# Designing a minibinder for an RNA polymerase I specific initiation factor

This site poses a problem of mixed chemistry. Its helices present isoleucine, leucine and aromatic side chains among glutamines, acids and bases, so a binder must cover greasy surface without leaving polar groups buried and unpaired.

The target is an RNA polymerase I specific initiation factor from Agaricomycetidae, possibly a single domain of it. All structures and outcomes here are computed predictions, and real binding may differ.

Target sequence: MMLRNQDDREHILQELIIQLIQSERHREALDELELYLPTFPYQNNPILHIYAGLISLYLAQPSAPNDAFNAALLRDAQFHFEHAQSVDPDNVVAQGFLNRIPALFNTQQTRQANEPDSEEEDINSMVLDDNPKRKRVRT

The starting minibinder, 86 residues long: MDEEELVEFIKRALRAIIKKLSRSGDPEAIRWANILEILFEAMPPDDPAVQEAVEKLAKAPDMDPEEVLAALIELIGIQARRRRRQ

The binder meets the target mainly through helices 2 and 4. Each candidate adds one or two mutations to the running best, initially the starting design, and is compared with it.

## Candidate 1

Q: What does E41G do in the binder's helix 2?

A: It is predicted to be harmful. E41 forms a salt bridge with target R100, and with glycine there the complex can no longer be modelled with confidence. Losing the charge pair is a likely cause, though glycine's flexibility may also loosen the helix. The starting design stays.

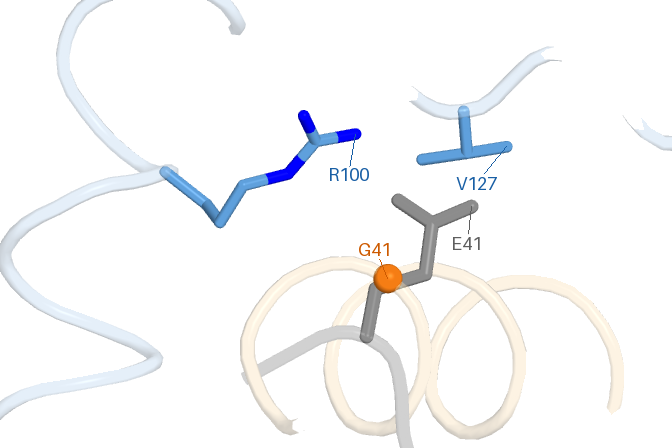
E41G near target R100 and V127, with the old side chain gray, the new one orange and target residues blue. In every panel, a dashed line is a polar contact in that particular model; a bond that most other predictions lack is treated as absent in the text.

## Candidate 2

Q: How do R31W in helix 2 and A80M in helix 4 fare together?

A: The calculation strongly disfavors them. Binder R31 lies against target Y58 and Q61, with a backbone hydrogen bond to Q61, while binder A80 touches target I47. The variant has no reliable placement. Lost charge or added bulk could be responsible, but neither mutation is isolated, and both are dropped.

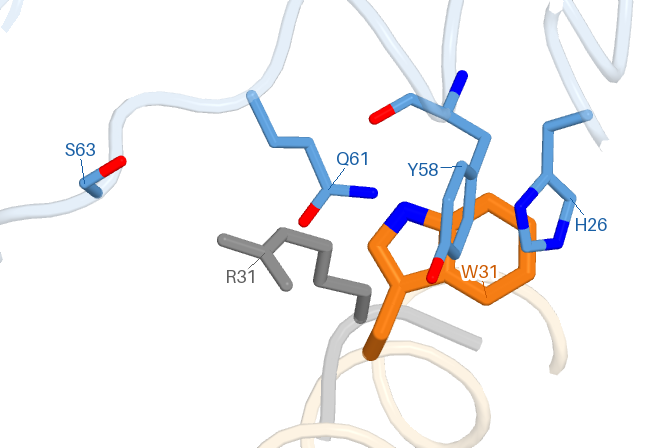
R31W laid onto the earlier design's pose, near target H26, Y58, Q61 and S63.

## Candidate 3

Q: What follows from A42V in helix 2?

A: This mutation is predicted to be helpful. Alanine and valine both rest on target G96, although the binder settles differently. Glycine has no side chain, so it plausibly leaves a hollow that valine fills better. A42V enters the running best.

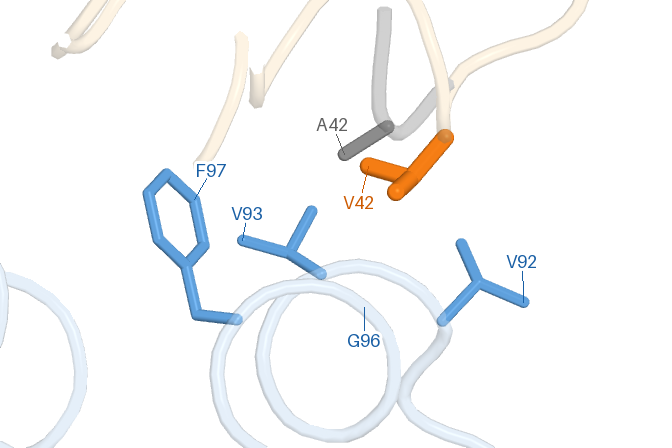
A42V beside target V92, V93, G96 and F97.

## Candidate 4

Q: What happens with R31K in helix 2?

A: It is predicted to be harmless, with no clear gain. Lysine keeps the positive charge, the contacts with target Y58 and Q61, and the backbone hydrogen bond. A hydrogen bond to target S63 disappears, while the repositioned binder gains one from its R81 to target H11. The running best is unchanged.

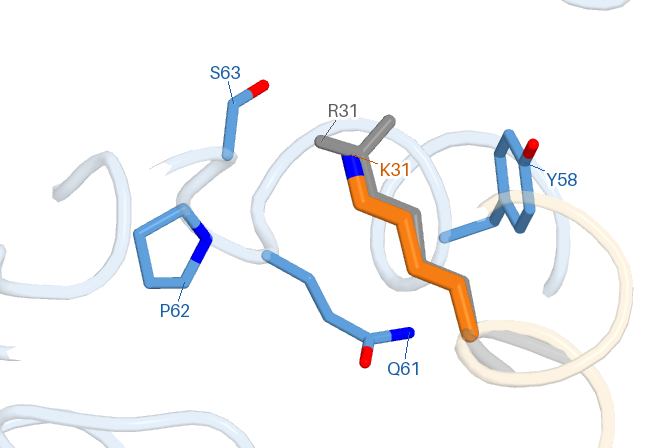
R31K beside target Y58, Q61, P62 and S63.

## Candidate 5

Q: What is the effect of E28Q in helix 2 with E74S in helix 4?

A: The calculation is indifferent to the pair. Binder E28 sits near the like charge of target E24; glutamine hydrogen-bonds to it instead and still touches target Y58. Binder E74 lies against target I18 and near E15, another acid, whereas serine has no lasting contact. Easing these repulsions brings no net benefit, and neither mutation is kept.

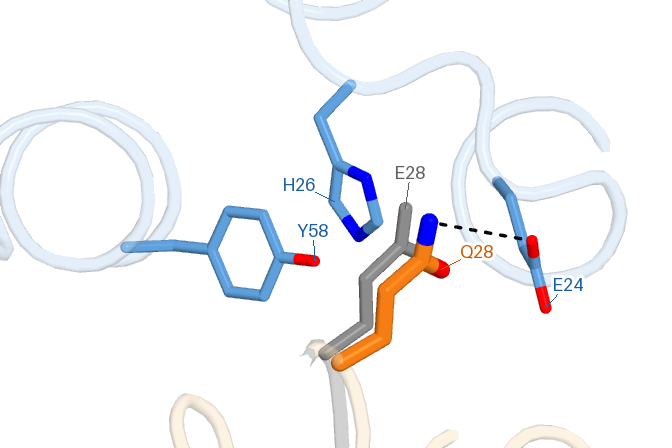
E28Q, from the double mutant, near target E24, H26 and Y58.

## Candidate 6

Q: And E28Q alone?

A: By itself it is predicted to be harmless. A hydrogen bond again replaces the repulsion with target E24, and the Y58 contact remains. The matching result suggests that E74S also matters little. E28Q is not adopted.

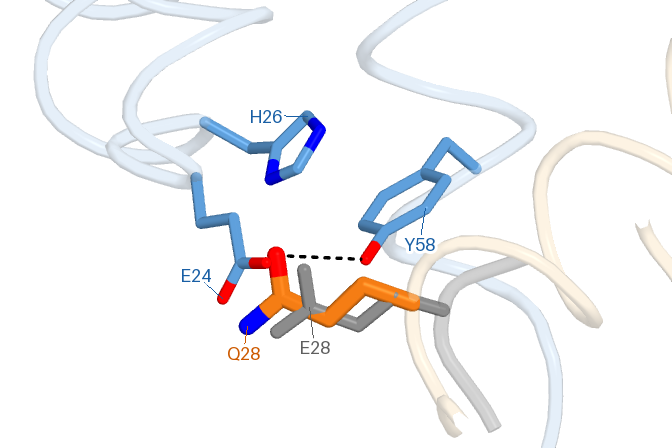
E28Q as a single mutation, near target E24, H26 and Y58.

## Candidate 7

Q: What comes of R15T in helix 1 with V42Y in helix 2?

A: The combination is disfavored by the calculation. Binder position 15 has no persistent target contact with either side chain. Tyrosine still meets target G96, but the binder moves. The ring may be too large for a spot that suits valine, although R15T could act through the binder's fold. Both are discarded.

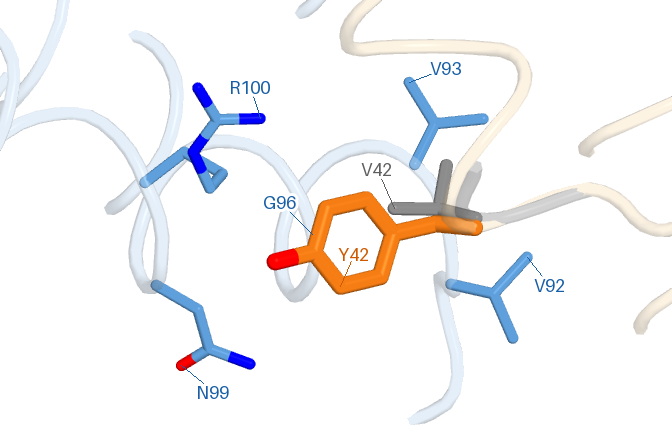
V42Y near target V92, V93, G96, N99 and R100.

## Candidate 8

Q: How does E37Y in helix 2 turn out?

A: It is predicted to be very harmful. Binder E37 makes a salt bridge with target R111, which neutral tyrosine cannot reproduce, and the variant's placement becomes uncertain. As with E41, an acid facing a target arginine appears valuable. E37 stays.

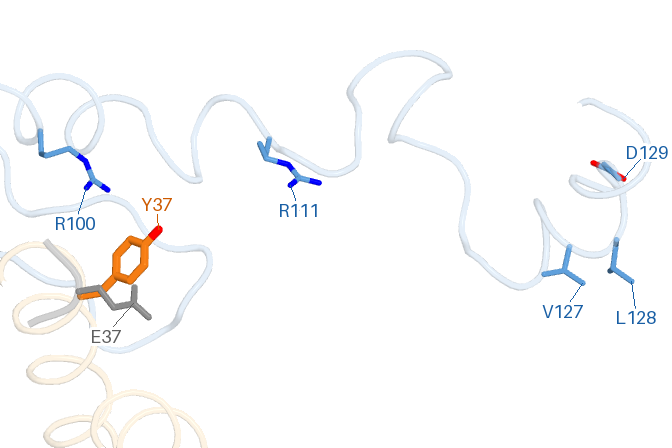
E37Y near target R100, R111, V127, L128 and D129.

## Candidate 9

Q: What does N34H do in helix 2?

A: The calculation disfavors it heavily. Binder N34 hydrogen-bonds to target Q61 and touches R111; with histidine, no dependable complex emerges. Histidine can also form hydrogen bonds, so its larger ring and different geometry are the probable trouble. N34 is retained.

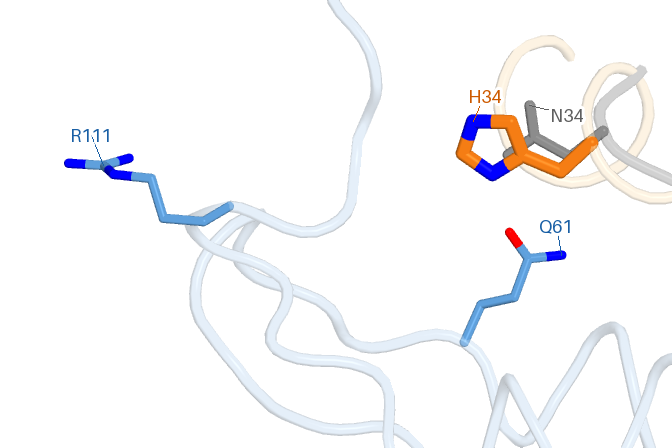
N34H near target Q61 and R111.

## Candidate 10

Q: What about I73P in helix 4?

A: The prediction is that it is harmless. Binder I73 contacts target Y51, and proline, in a somewhat different arrangement, reaches both Y51 and I18. Proline often disrupts helices, so its nonpolar contacts may be offsetting some strain. It is not carried forward.

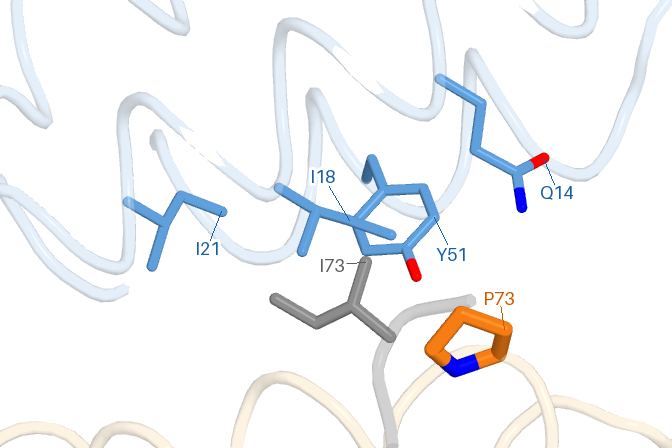
I73P near target Q14, I18, I21 and Y51.

## Candidate 11

Q: How does E28I in helix 2 compare?

A: It is favored by the calculation. Isoleucine keeps the contacts with target E24 and Y58 without the repulsion, and the binder adjusts so that its R81 hydrogen-bonds to target H11. Glutamine also removes the charge but gains nothing, so nonpolar character or the new seating probably matters. E28I joins the running best.

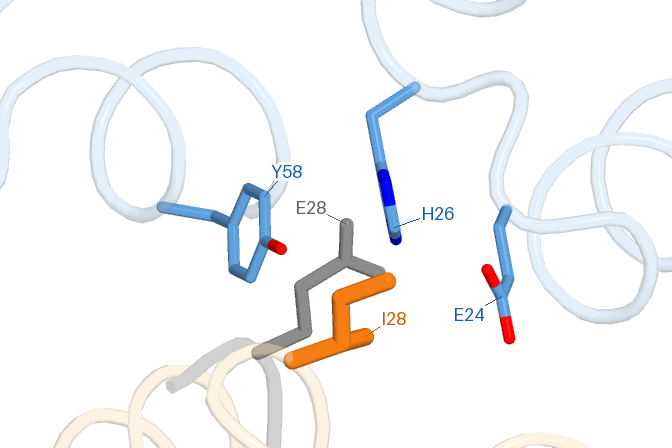
E28I beside target E24, H26 and Y58.

## Candidate 12

Q: What results from R81M in helix 4?

A: The predicted effect is neutral. Methionine preserves arginine's contact with target I47 but gives up H11, hydrogen bond included. Elsewhere, binder W32 leaves target I55. The H11 bond therefore looks dispensable and is an unlikely explanation for the previous gain. R81 remains.

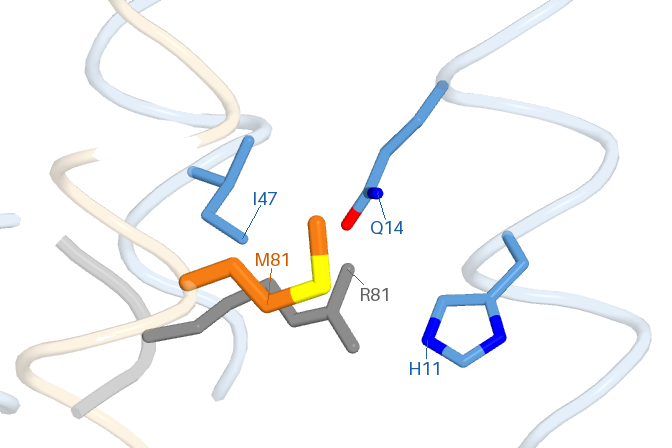
R81M near target H11, Q14 and I47.

## Candidate 13

Q: How is R31E in helix 2 received?

A: It is predicted to be severely harmful. Binder R31 leans on target Y58 and Q61 and hydrogen-bonds to Q61, while the glutamate variant finds no trustworthy position. Since lysine is tolerated, positive charge or a long side chain may matter here, though no salt bridge explains the preference. The mutation is rejected.

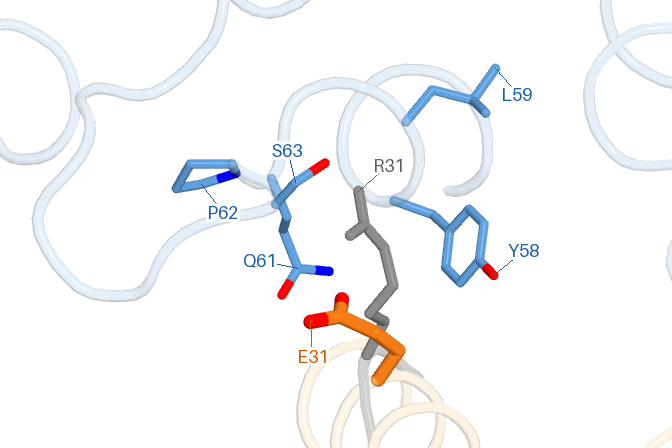
R31E laid onto the earlier design's pose, near target Y58, L59, Q61, P62 and S63.

## Candidate 14

Q: What does W32V change in helix 2?

A: It is predicted to be harmless. Binder W32 touches target I21, H26, L54, I55 and Y58 and hydrogen-bonds to H26, whereas valine only grazes Y58. The binder resettles, bringing its L69 and A70 onto target I21 and its I73 onto L54. That may compensate for the missing ring and other contacts lost in the move. The running best keeps W32.

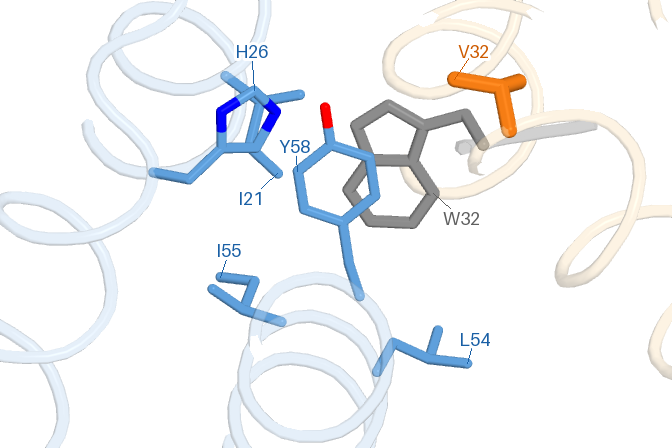
W32V near target I21, H26, L54, I55 and Y58.

## Candidate 15

Q: What happens with R83M, in the binder's C-terminal loop?

A: The calculation neither favors nor disfavors it. In the running best, R83 only brushes target D88 and D90, and methionine has no consistent partner. Binder I73 also loses target I18. Such a marginal charge interaction seems to contribute little, and R83M is set aside.

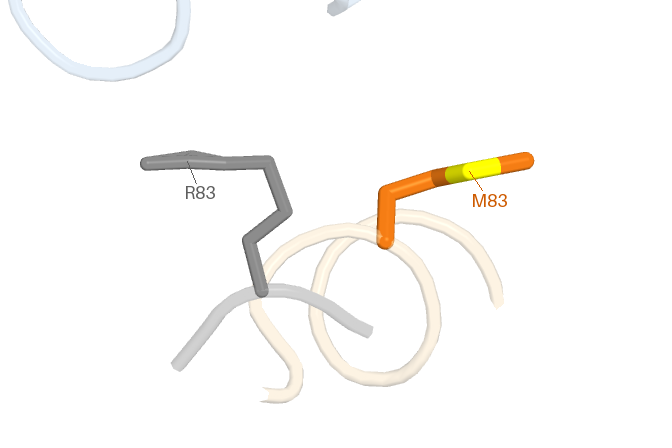
R83M, with the old binder laid onto the new pose and no target residue close enough to be drawn.

## Candidate 16

Q: How do R31K in helix 2 and M43Q in the following loop do together?

A: They are predicted to be very helpful. Lysine holds target Y58 and Q61 but loses arginine's hydrogen bond to the Q61 backbone. Binder M43 rests on target V93, whereas glutamine only skims V92, V93 and G96.

As the binder moves, its I35 reaches target Q61, its I76 reaches L54, and its I73 gains a backbone hydrogen bond with Y51. Binder E66 draws away from the like charge of target E24, and the H11 bond goes. R31K alone is neutral in an earlier background, which hints at M43Q or the combination, but M43Q is never tested separately. Both enter the running best.

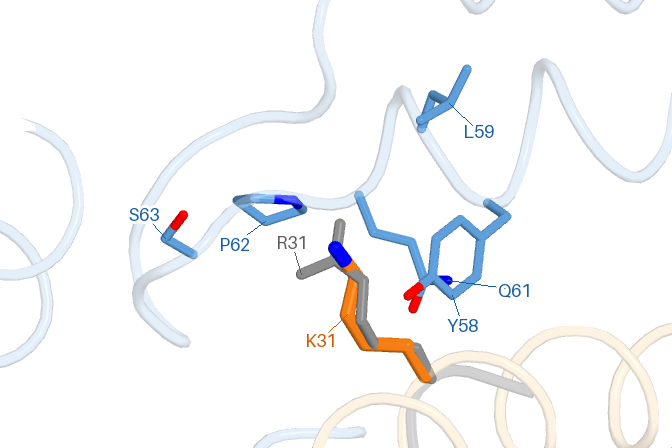
R31K beside target Y58, L59, Q61, P62 and S63.

## Candidate 17

Q: What is the effect of A80V in helix 4?

A: The calculation favors it. Binder A80 now touches target I50 and V93, with a backbone hydrogen bond to N91; valine instead lies against I50 and Y51, a nonpolar surface it may fill better. Binder A70 gains a backbone hydrogen bond with target Q22, and binder I73 meets I21 and Q22. In exchange, binder W32 leaves target L54 and I55, and binder I35 leaves Q61. A80V is kept.

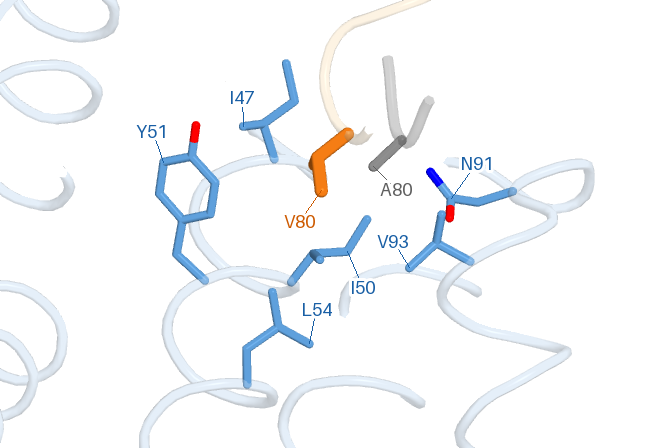
A80V near target I47, I50, Y51, L54, N91 and V93.

## Candidate 18

Q: What comes of K31Q in helix 2 with I73F in helix 4?

A: The pair is predicted to be very harmful. Glutamine keeps lysine's contacts and adds a hydrogen bond to target Y58, but lacks the charge. Phenylalanine keeps target I21, leaves Q22, and reaches Y51 and L54. Binder A70 and E74 lose their hydrogen bonds to target Q22, binder W32 leaves I21, and binder D26 nears the like charge of E24. The ring may pry helix 4 away, or the lost charge may matter; the two cannot be separated. Neither is kept.

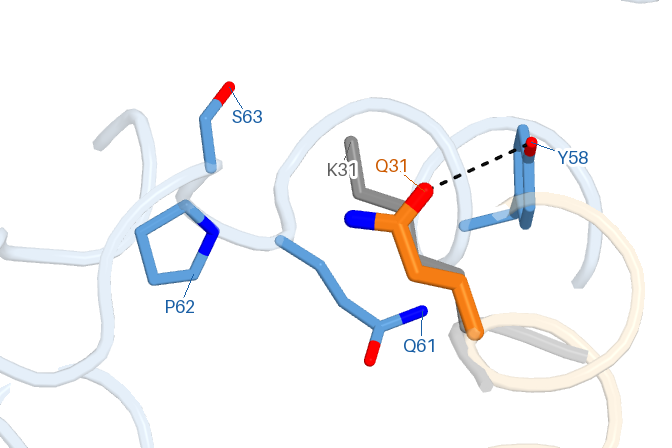
K31Q near target Y58, Q61, P62 and S63.

## What this target wants from a binder

The overall best is candidate 17, carrying E28I, R31K, A42V, M43Q and A80V. The calculation favors it greatly over the start and models its interface confidently.

Final sequence: MDEEELVEFIKRALRAIIKKLSRSGDPIAIKWANILEILFEVQPPDDPAVQEAVEKLAKAPDMDPEEVLAALIELIGIQVRRRRRQ

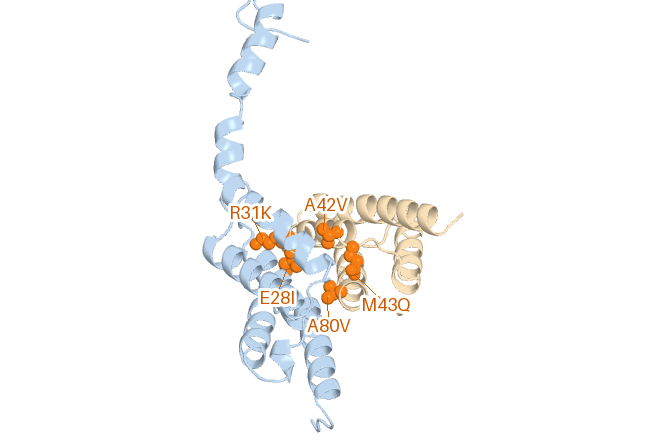
The final complex, with the target pale blue, the binder pale orange and side chains that differ from the start as orange spheres.

The predictions favor a nonpolar core. Binder I35, I38 and L39, never mutated here, gather around target F97, while binder I73 meets target I21 and Q22. Modest branched side chains are preferred at binder position 42 over target G96, position 80 against target I50 and Y51, and position 28 beside target E24.

Around that core, they favor specific polar residues: glutamates at binder positions 37 and 41, which can pair with target R111 and R100, asparagine at 34 for target Q61, and lysine or arginine at 31 beside target Y58. Glutamine at 43 is favored in company with K31. Binder positions 32, 81 and 83 appear more forgiving.

The predictions argue against replacing E37 or E41, putting histidine at 34, or placing an acid at 31. Bulky residues at 31, 42, 73 and 80 also deserve caution, although each is disfavored only as part of a pair.